A phenylalanine on a loop near the end of the immunity protein Imm1 marks one edge of the site this nanobody covers. The rest is a face of strands and neighboring loops, where hydrophobic side chains mix with charged ones.

Target sequence: MVATDSDRTVENPSRTQLHDILADMSFNAPFVIVDRLGGPEPGDYYIQVHLDEDVDPADGHSYIIEFRDGGPDAHFRATTSDDAPWDSVCSPAFDTVVKVVQDWAFQREGWRTALPWEQVRFDS

Starting nanobody: EVQLVESGGGVVQPGGSLRLSCAASGFTSHDLYMSWVRQAPGKGPEWVSSIHLYLGSKLYADSVKGRFTISRDNSKNTLYLQMNSLRPEDTALYYCARDKGAGSWDPSDYSSQGTLVTVSS

Co-folded model of the target and the binder:
Amino acid sequence: MVATDSDRTVENPSRTQLHDILADMSFNAPFVIVDRLGGPEPGDYYIQVHLDEDVDPADGHSYIIEFRDGGPDAHFRATTSDDAPWDSVCSPAFDTVVKVVQDWAFQREGWRTALPWEQVRFDS
Amino acid sequence: EVQLVESGGGVVQPGGSLRLSCAASGFTSHDLYMSWVRQAPGKGPEWVSSIHLYLGSKLYADSVKGRFTISRDNSKNTLYLQMNSLRPEDTALYYCARDKGAGSWDPSDYSSQGTLVTVSS
Repeated sequence: MVATDSDRTVENPSRTQLHDILADMSFNAPFVIVDRLGGPEPGDYYIQVHLDEDVDPADGHSYIIEFRDGGPDAHFRATTSDDAPWDSVCSPAFDTVVKVVQDWAFQREGWRTALPWEQVRFDS
Repeated sequence: EVQLVESGGGVVQPGGSLRLSCAASGFTSHDLYMSWVRQAPGKGPEWVSSIHLYLGSKLYADSVKGRFTISRDNSKNTLYLQMNSLRPEDTALYYCARDKGAGSWDPSDYSSQGTLVTVSS
């Protein structure tokens, strides 16, 4: 399993390392990708978090989360946000993102119902 | 600063094949996907396919699944769309675009040029 942002790659990250890489997101490093290497195809099982570029970090936390569950037909997106200042130690949206990513990474239950996942649809 | 140049369009019979190319540069830290989008005469733009810039994961519109293949070379500067079993309804101007999320393309992310594909008997 590999966690990647714009600056670094962390092989086999711990729960704490997943927390820390997500906490380090900023305007200049706005995403984290966690790939479960070892599927039949590269990138068949991943979760990613991206800062919502339409929200000023000074005004709150907003995240766009996507996961892929085995192929192009199983690709899902959710958004979560709050009004906590970016430098706040208390952000419910951030806490949710961390728990979702950690539970997904270590195959724990609850992450599938923790966010309002919508299947990414590609029909006209 | 972002430059997208499409090529490889042409006129082809139904059931035929074409390979589109897109030369791309100038990505930002917010670009996670590249996409193909098409616009048929008199219609709005339609998303066709996306590829993840870091993982290579691919996504397709239902209308093209099994017929079209998106790919990117190892240099990450050229995007391809292999189109097989072409149908008259695939006739459109094809654009490549940068994309922040799967299927989240924006008109400002298009090249101004596109490449025309015409499928007719």

Every structure and outcome here comes from calculation, not experiment. Numbering runs sequentially along each chain, without an antibody scheme.

## Mutant 1: H30G and G101L

Binder H30 rests against target P30, H50 and E53, while G101 grazes target E66 and R77. What happens when H30G removes one side chain and G101L adds another?

Result: The pair is predicted to be beneficial, and both changes are kept. The G30 backbone hydrogen-bonds to target H50, and L101 lies against target I64 and R77. Either the bond or the added nonpolar contact could explain the gain.

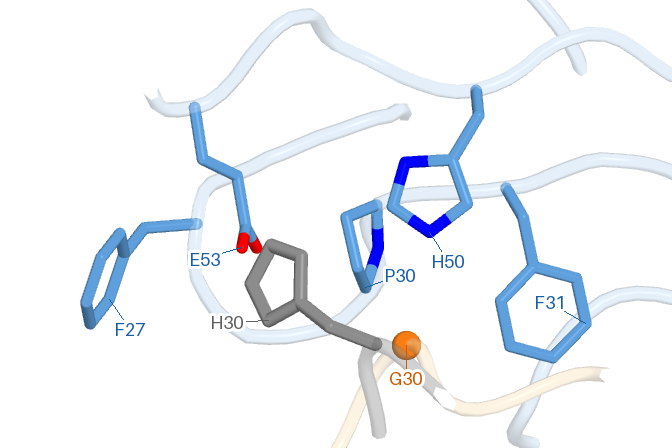
H30G beside target F27, P30, F31, H50 and E53, with the old residue gray, the new one orange and the target's residues blue. Each close-up shows one of several predicted models, with close polar atoms joined by dashes; only those that persist from model to model count as bonds in the text.

## Mutant 2: H52N and K58T

Binder H52 sits on target I33 and Y46 and hydrogen-bonds to Q48; binder K58 only brushes target P72. How do the shorter side chains of H52N and K58T fare?

Result: This mutant scores far below the best design so far. It has no reliable modelled pose, and the effects of the two changes cannot be separated.

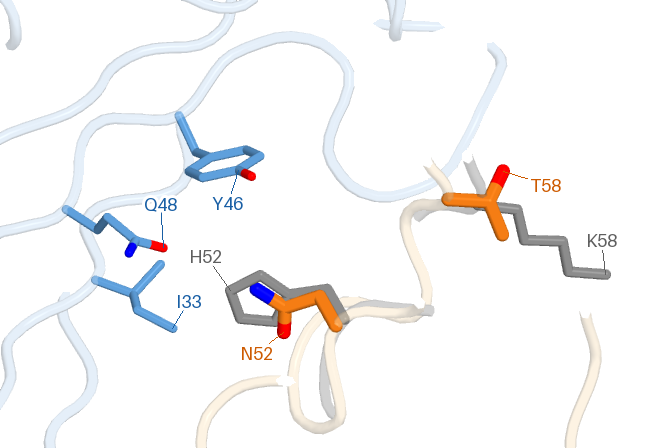
H52N and K58T, with target I33, Y46 and Q48.

## Mutant 3: S57K

Binder S57 hydrogen-bonds to target R68. What does a long, positive side chain do here, in S57K?

Result: The calculation strongly disfavors it and cannot place the nanobody with confidence. Lysine may be too large for the space, and its charge may repel target R68.

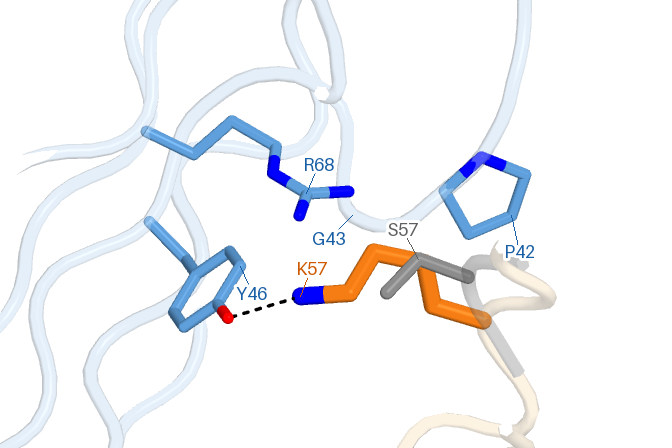
S57K, with target P42, G43, Y46 and R68.

## Mutant 4: Y33K and H52N

Binder Y33 hydrogen-bonds to target Y46 and E66, while H52 meets target I33, Y46 and Q48. What if Y33K and H52N replace both rings?

Result: The combination is predicted to be strongly deleterious, and its pose is uncertain. Either change might spoil the fit against the target's strands.

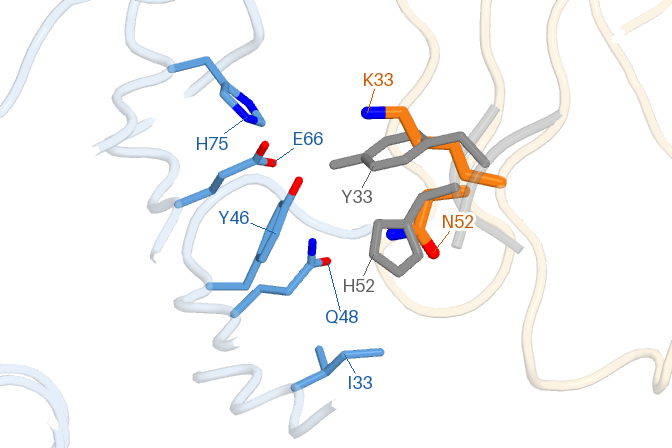
Y33K and H52N laid onto the earlier design's pose, with target I33, Y46, Q48, E66 and H75.

## Mutant 5: G30S and Y54N

Binder G30 bonds through its backbone to target H50, and Y54 covers target F31 and I33. How do two small polar replacements, G30S and Y54N, compare?

Result: They score below the best design so far, with no dependable pose. Asparagine probably suits that hydrophobic patch poorly, though losing glycine's flexibility could also matter.

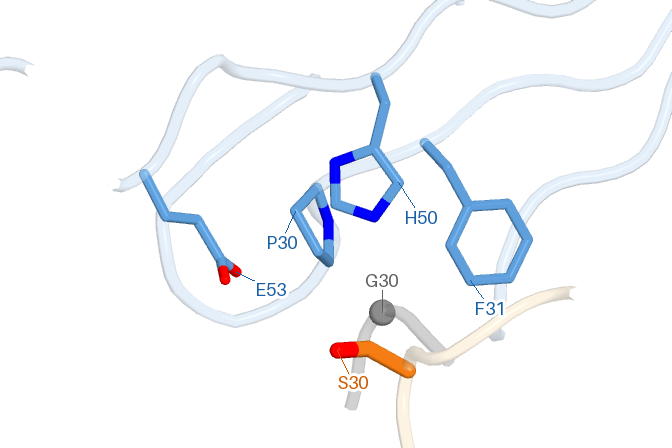
G30S, with target P30, F31, H50 and E53.

## Mutant 6: H52N

Binder H52 contacts target I33 and Y46 while bonding to Q48. What does H52N do alone?

Result: It is strongly disfavored, and no trustworthy pose emerges. This change could by itself account for the earlier losses that included it. Asparagine can form hydrogen bonds, but likely lacks the reach and flat surface of histidine.

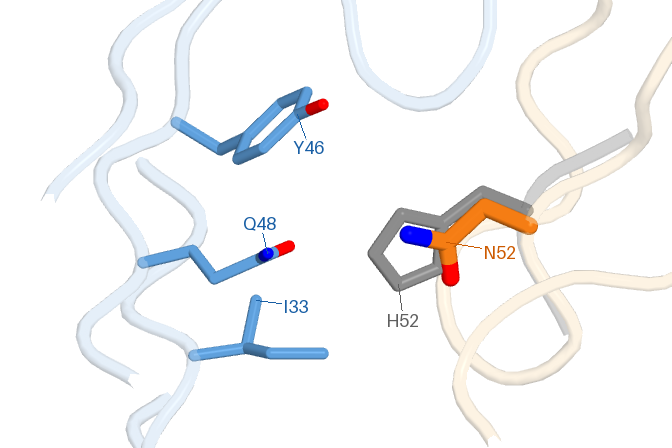
H52N, with target I33, Y46 and Q48.

## Mutant 7: L59Q

Binder L59 leans on target loop residues P72 and F122. What comes of giving it a polar tip with L59Q?

Result: The calculation favors the change, and it is carried forward. Q59 still touches target F122 and adds a hydrogen bond to R68. Glutamine seems suited to this border between aromatic and charged surface.

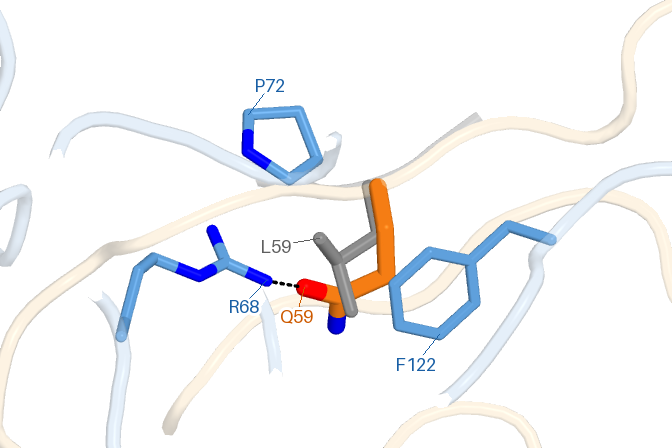
L59Q, with target R68, P72 and F122.

## Mutant 8: K100R

Binder K100 lies along target H50 and E53, forming a salt bridge with the latter. Does K100R make a difference?

Result: It is predicted to be neutral, so lysine stays. Arginine makes the same contacts, suggesting that either long, positive side chain can serve.

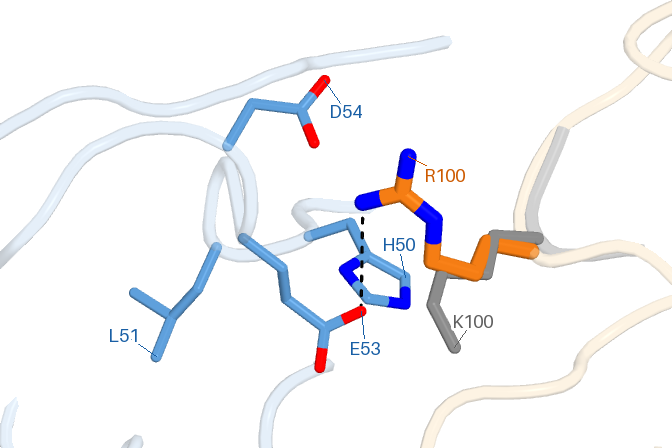
K100R, with target H50, L51, E53 and D54.

## Mutant 9: L55G

Binder L55 nestles among target I33, D35, G43 and Y46. What follows when L55G removes its side chain?

Result: The mutant scores far below the best design so far and cannot be reliably positioned. Glycine probably leaves a gap and loosens the binder's loop.

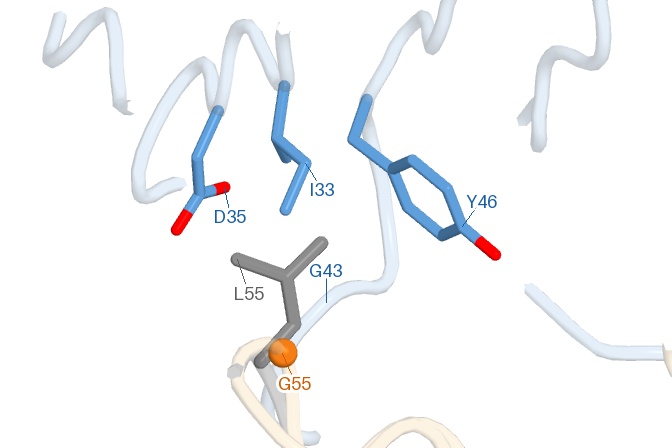
L55G laid onto the earlier design's pose, with target I33, D35, G43 and Y46.

## Mutant 10: S29L and H52N

Binder S29 skims target F27, N28 and P30, while H52 engages target I33, Y46 and Q48. How does S29L combine with H52N?

Result: The pair is strongly disfavored, with its pose unresolved. Leucine does not make up for H52N, and its own effect is unknown.

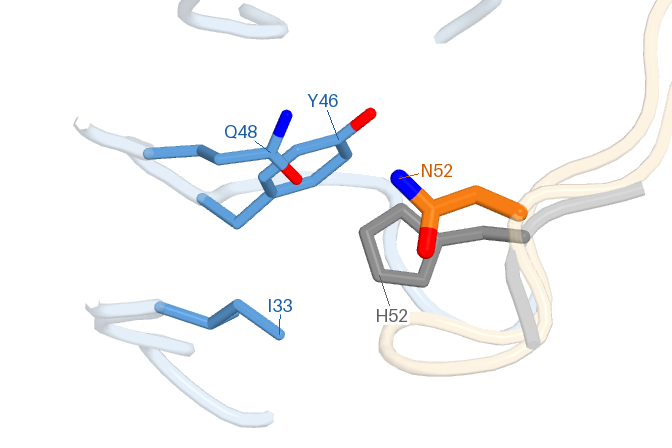
H52N in this mutant, laid onto the earlier design's pose, with target I33, Y46 and Q48.

## Mutant 11: K100F and L101P

Binder K100 touches target H50 and pairs with E53; binder L101 rests on target I64 and R77. What do K100F and L101P do together?

Result: They are predicted to be strongly deleterious, and the model offers no firm pose. Phenylalanine cannot form the salt bridge and proline restricts the backbone, so either may be responsible.

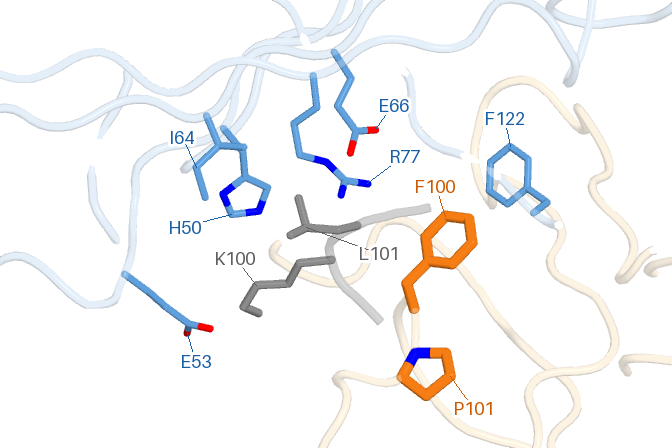
K100F and L101P laid onto the earlier design's pose, with target H50, E53, I64, E66, R77 and F122.

## Mutant 12: Y54V

Binder Y54 lies over target F31 and I33. How does the smaller, nonpolar Y54V compare?

Result: It scores about level, and tyrosine stays. Valine touches target T4, F31 and I33. Elsewhere, binder L32 gains contact with target I33 and Y33 with target F122, while binder H52 and S57 lose packing. These shifts may cancel out.

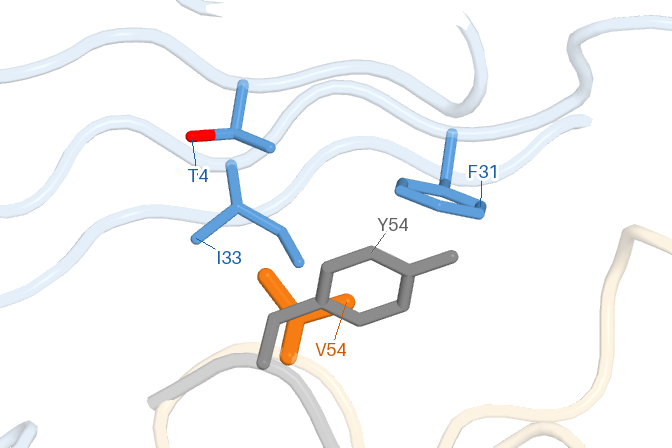
Y54V, with target T4, F31 and I33.

## Mutant 13: S57A

In the best design so far, binder S57 sits against target G43. What happens when S57A removes its hydroxyl?

Result: The change is predicted to be beneficial and is kept. Alanine touches the same residue, so the contacts do not explain the gain. It may avoid the cost of burying a polar group.

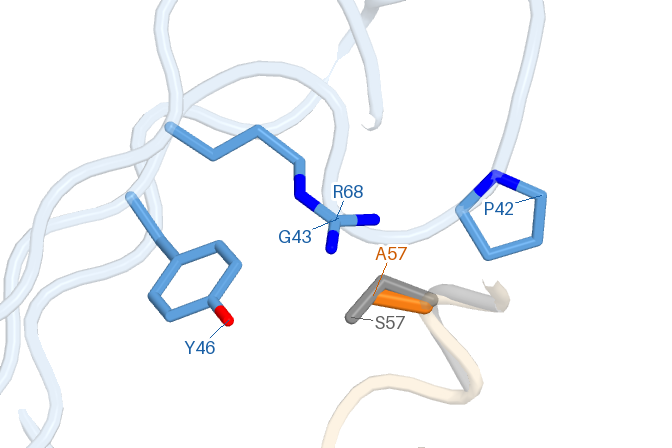
S57A, with target P42, G43, Y46 and R68.

## Mutant 14: A57V

Binder A57 abuts target G43. What do the two extra methyl groups of A57V bring?

Result: The calculation strongly disfavors them. Valine reaches target R68 as well as G43, but R68 loses its hydrogen bonds to binder Q59 and the K58 backbone. The added bulk likely crowds the arginine away from those partners.

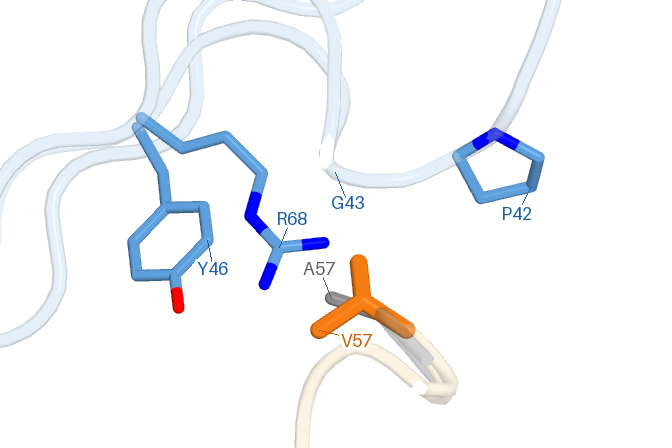
A57V, with target P42, G43, Y46 and R68.

## Mutant 15: Y33F and L55V

Binder Y33 hydrogen-bonds to target Y46 and E66, and L55 contacts target I33, D35 and Y46. What if Y33F and L55V trim both?

Result: The mutant scores above the best design so far and replaces it. F33 only grazes target Y46, Q48 and E66. V55 fits against target D35, G43 and Y46, with a backbone-to-backbone hydrogen bond to G43. Binder A57 now touches target R68, and the K100 backbone bonds to target Q48. The loops may be settling closer, though neither change can be credited alone.

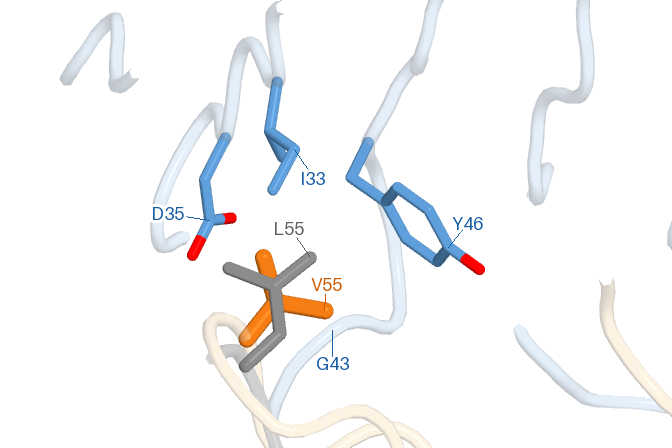
L55V, with target I33, D35, G43 and Y46.

## Mutant 16: A102Y

Binder A102 bonds through its backbone to target E66 and R77 and touches H75 and F122. How does a large aromatic fare here, in A102Y?

Result: It is predicted to be deleterious. Tyrosine keeps those contacts, reaches target V120 and hydrogen-bonds to the P72 backbone. Binder D62 also escapes the like charge of target D123. However, target R68 loses its contact with binder A57 and its bond to the K58 backbone, which may outweigh the gains.

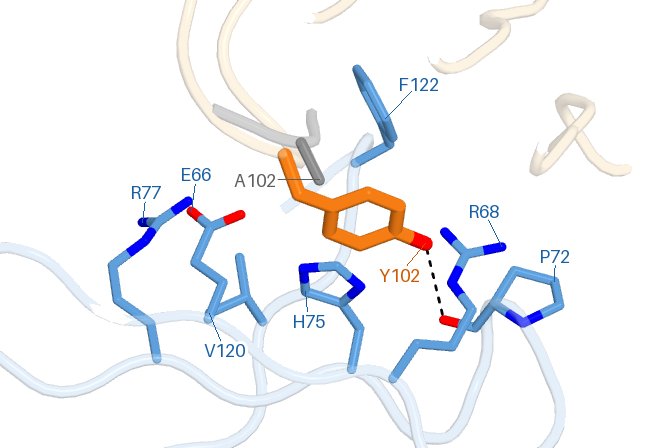
A102Y, with target E66, R68, P72, H75, R77, V120 and F122.

## Mutant 17: Y54M and A57Y

Binder Y54 covers target T4, F31 and I33, and A57 meets target G43, Y46 and R68. What is the effect of Y54M with A57Y?

Result: The pair scores far below the best design so far. M54 retains only target I33, while Y57 touches target G43, R68 and F122. Binder L32 trades target H50 for I33, and binder W47 and S50 gain contacts with the target's tail. But binder H52 leaves target I33, and V55 loses its backbone bond to target G43. Bulk at 57 may shift the loop, although methionine could contribute.

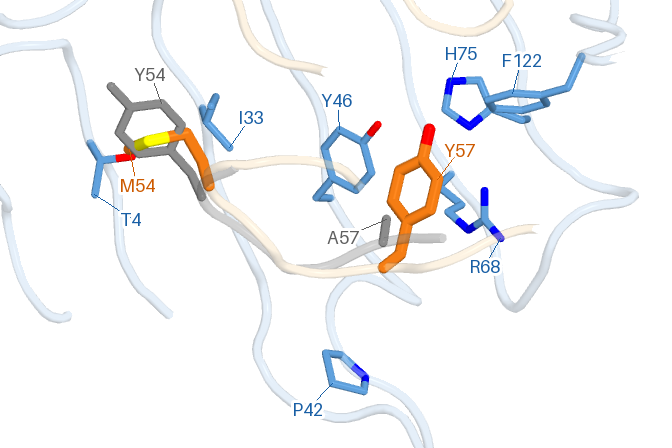
A57Y and Y54M, with target T4, I33, P42, Y46, R68, H75 and F122.

## What the target wants

The best design overall is mutant 15, which carries H30G, Y33F, L55V, S57A, L59Q and G101L. It scores far above the start, and its interface is modelled with confidence.

Final nanobody: EVQLVESGGGVVQPGGSLRLSCAASGFTSGDLFMSWVRQAPGKGPEWVSSIHLYVGAKQYADSVKGRFTISRDNSKNTLYLQMNSLRPEDTALYYCARDKLAGSWDPSDYSSQGTLVTVSS

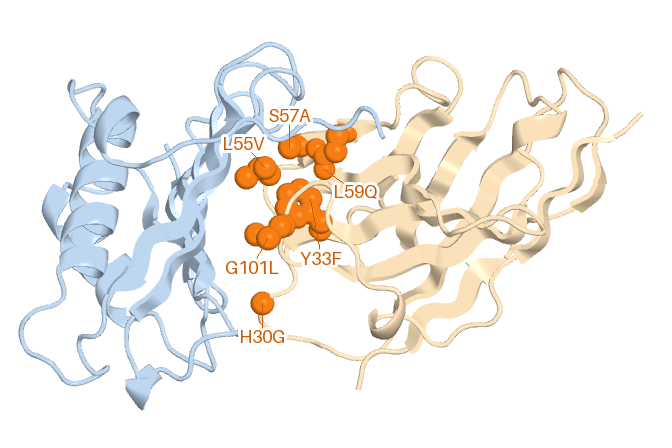
The final complex, with the target pale blue, the binder pale orange and the side chains that differ from the start as orange spheres.

The predictions favor histidine at binder position 52, lying on target I33 and Y46 and bonding to Q48. Nearby they favor hydrophobic surface: tyrosine or valine at 54, and valine at 55 when paired with phenylalanine at 33. Around target R68, they prefer a small alanine at 57 and glutamine at 59, which shares target F122 with binder W47.

Lysine or arginine at binder position 100 complements target E53. Glycine at 30 and leucine at 101 are favored as a pair, and alanine is preferred to tyrosine at 102, where the backbone bonds to target E66 and R77.

The calculations argue against asparagine at 52, glycine at 55 and bulky side chains at 57. They also suggest that extra side-chain contacts are a poor trade when they cost the backbone hydrogen bonds to target G43 or R68.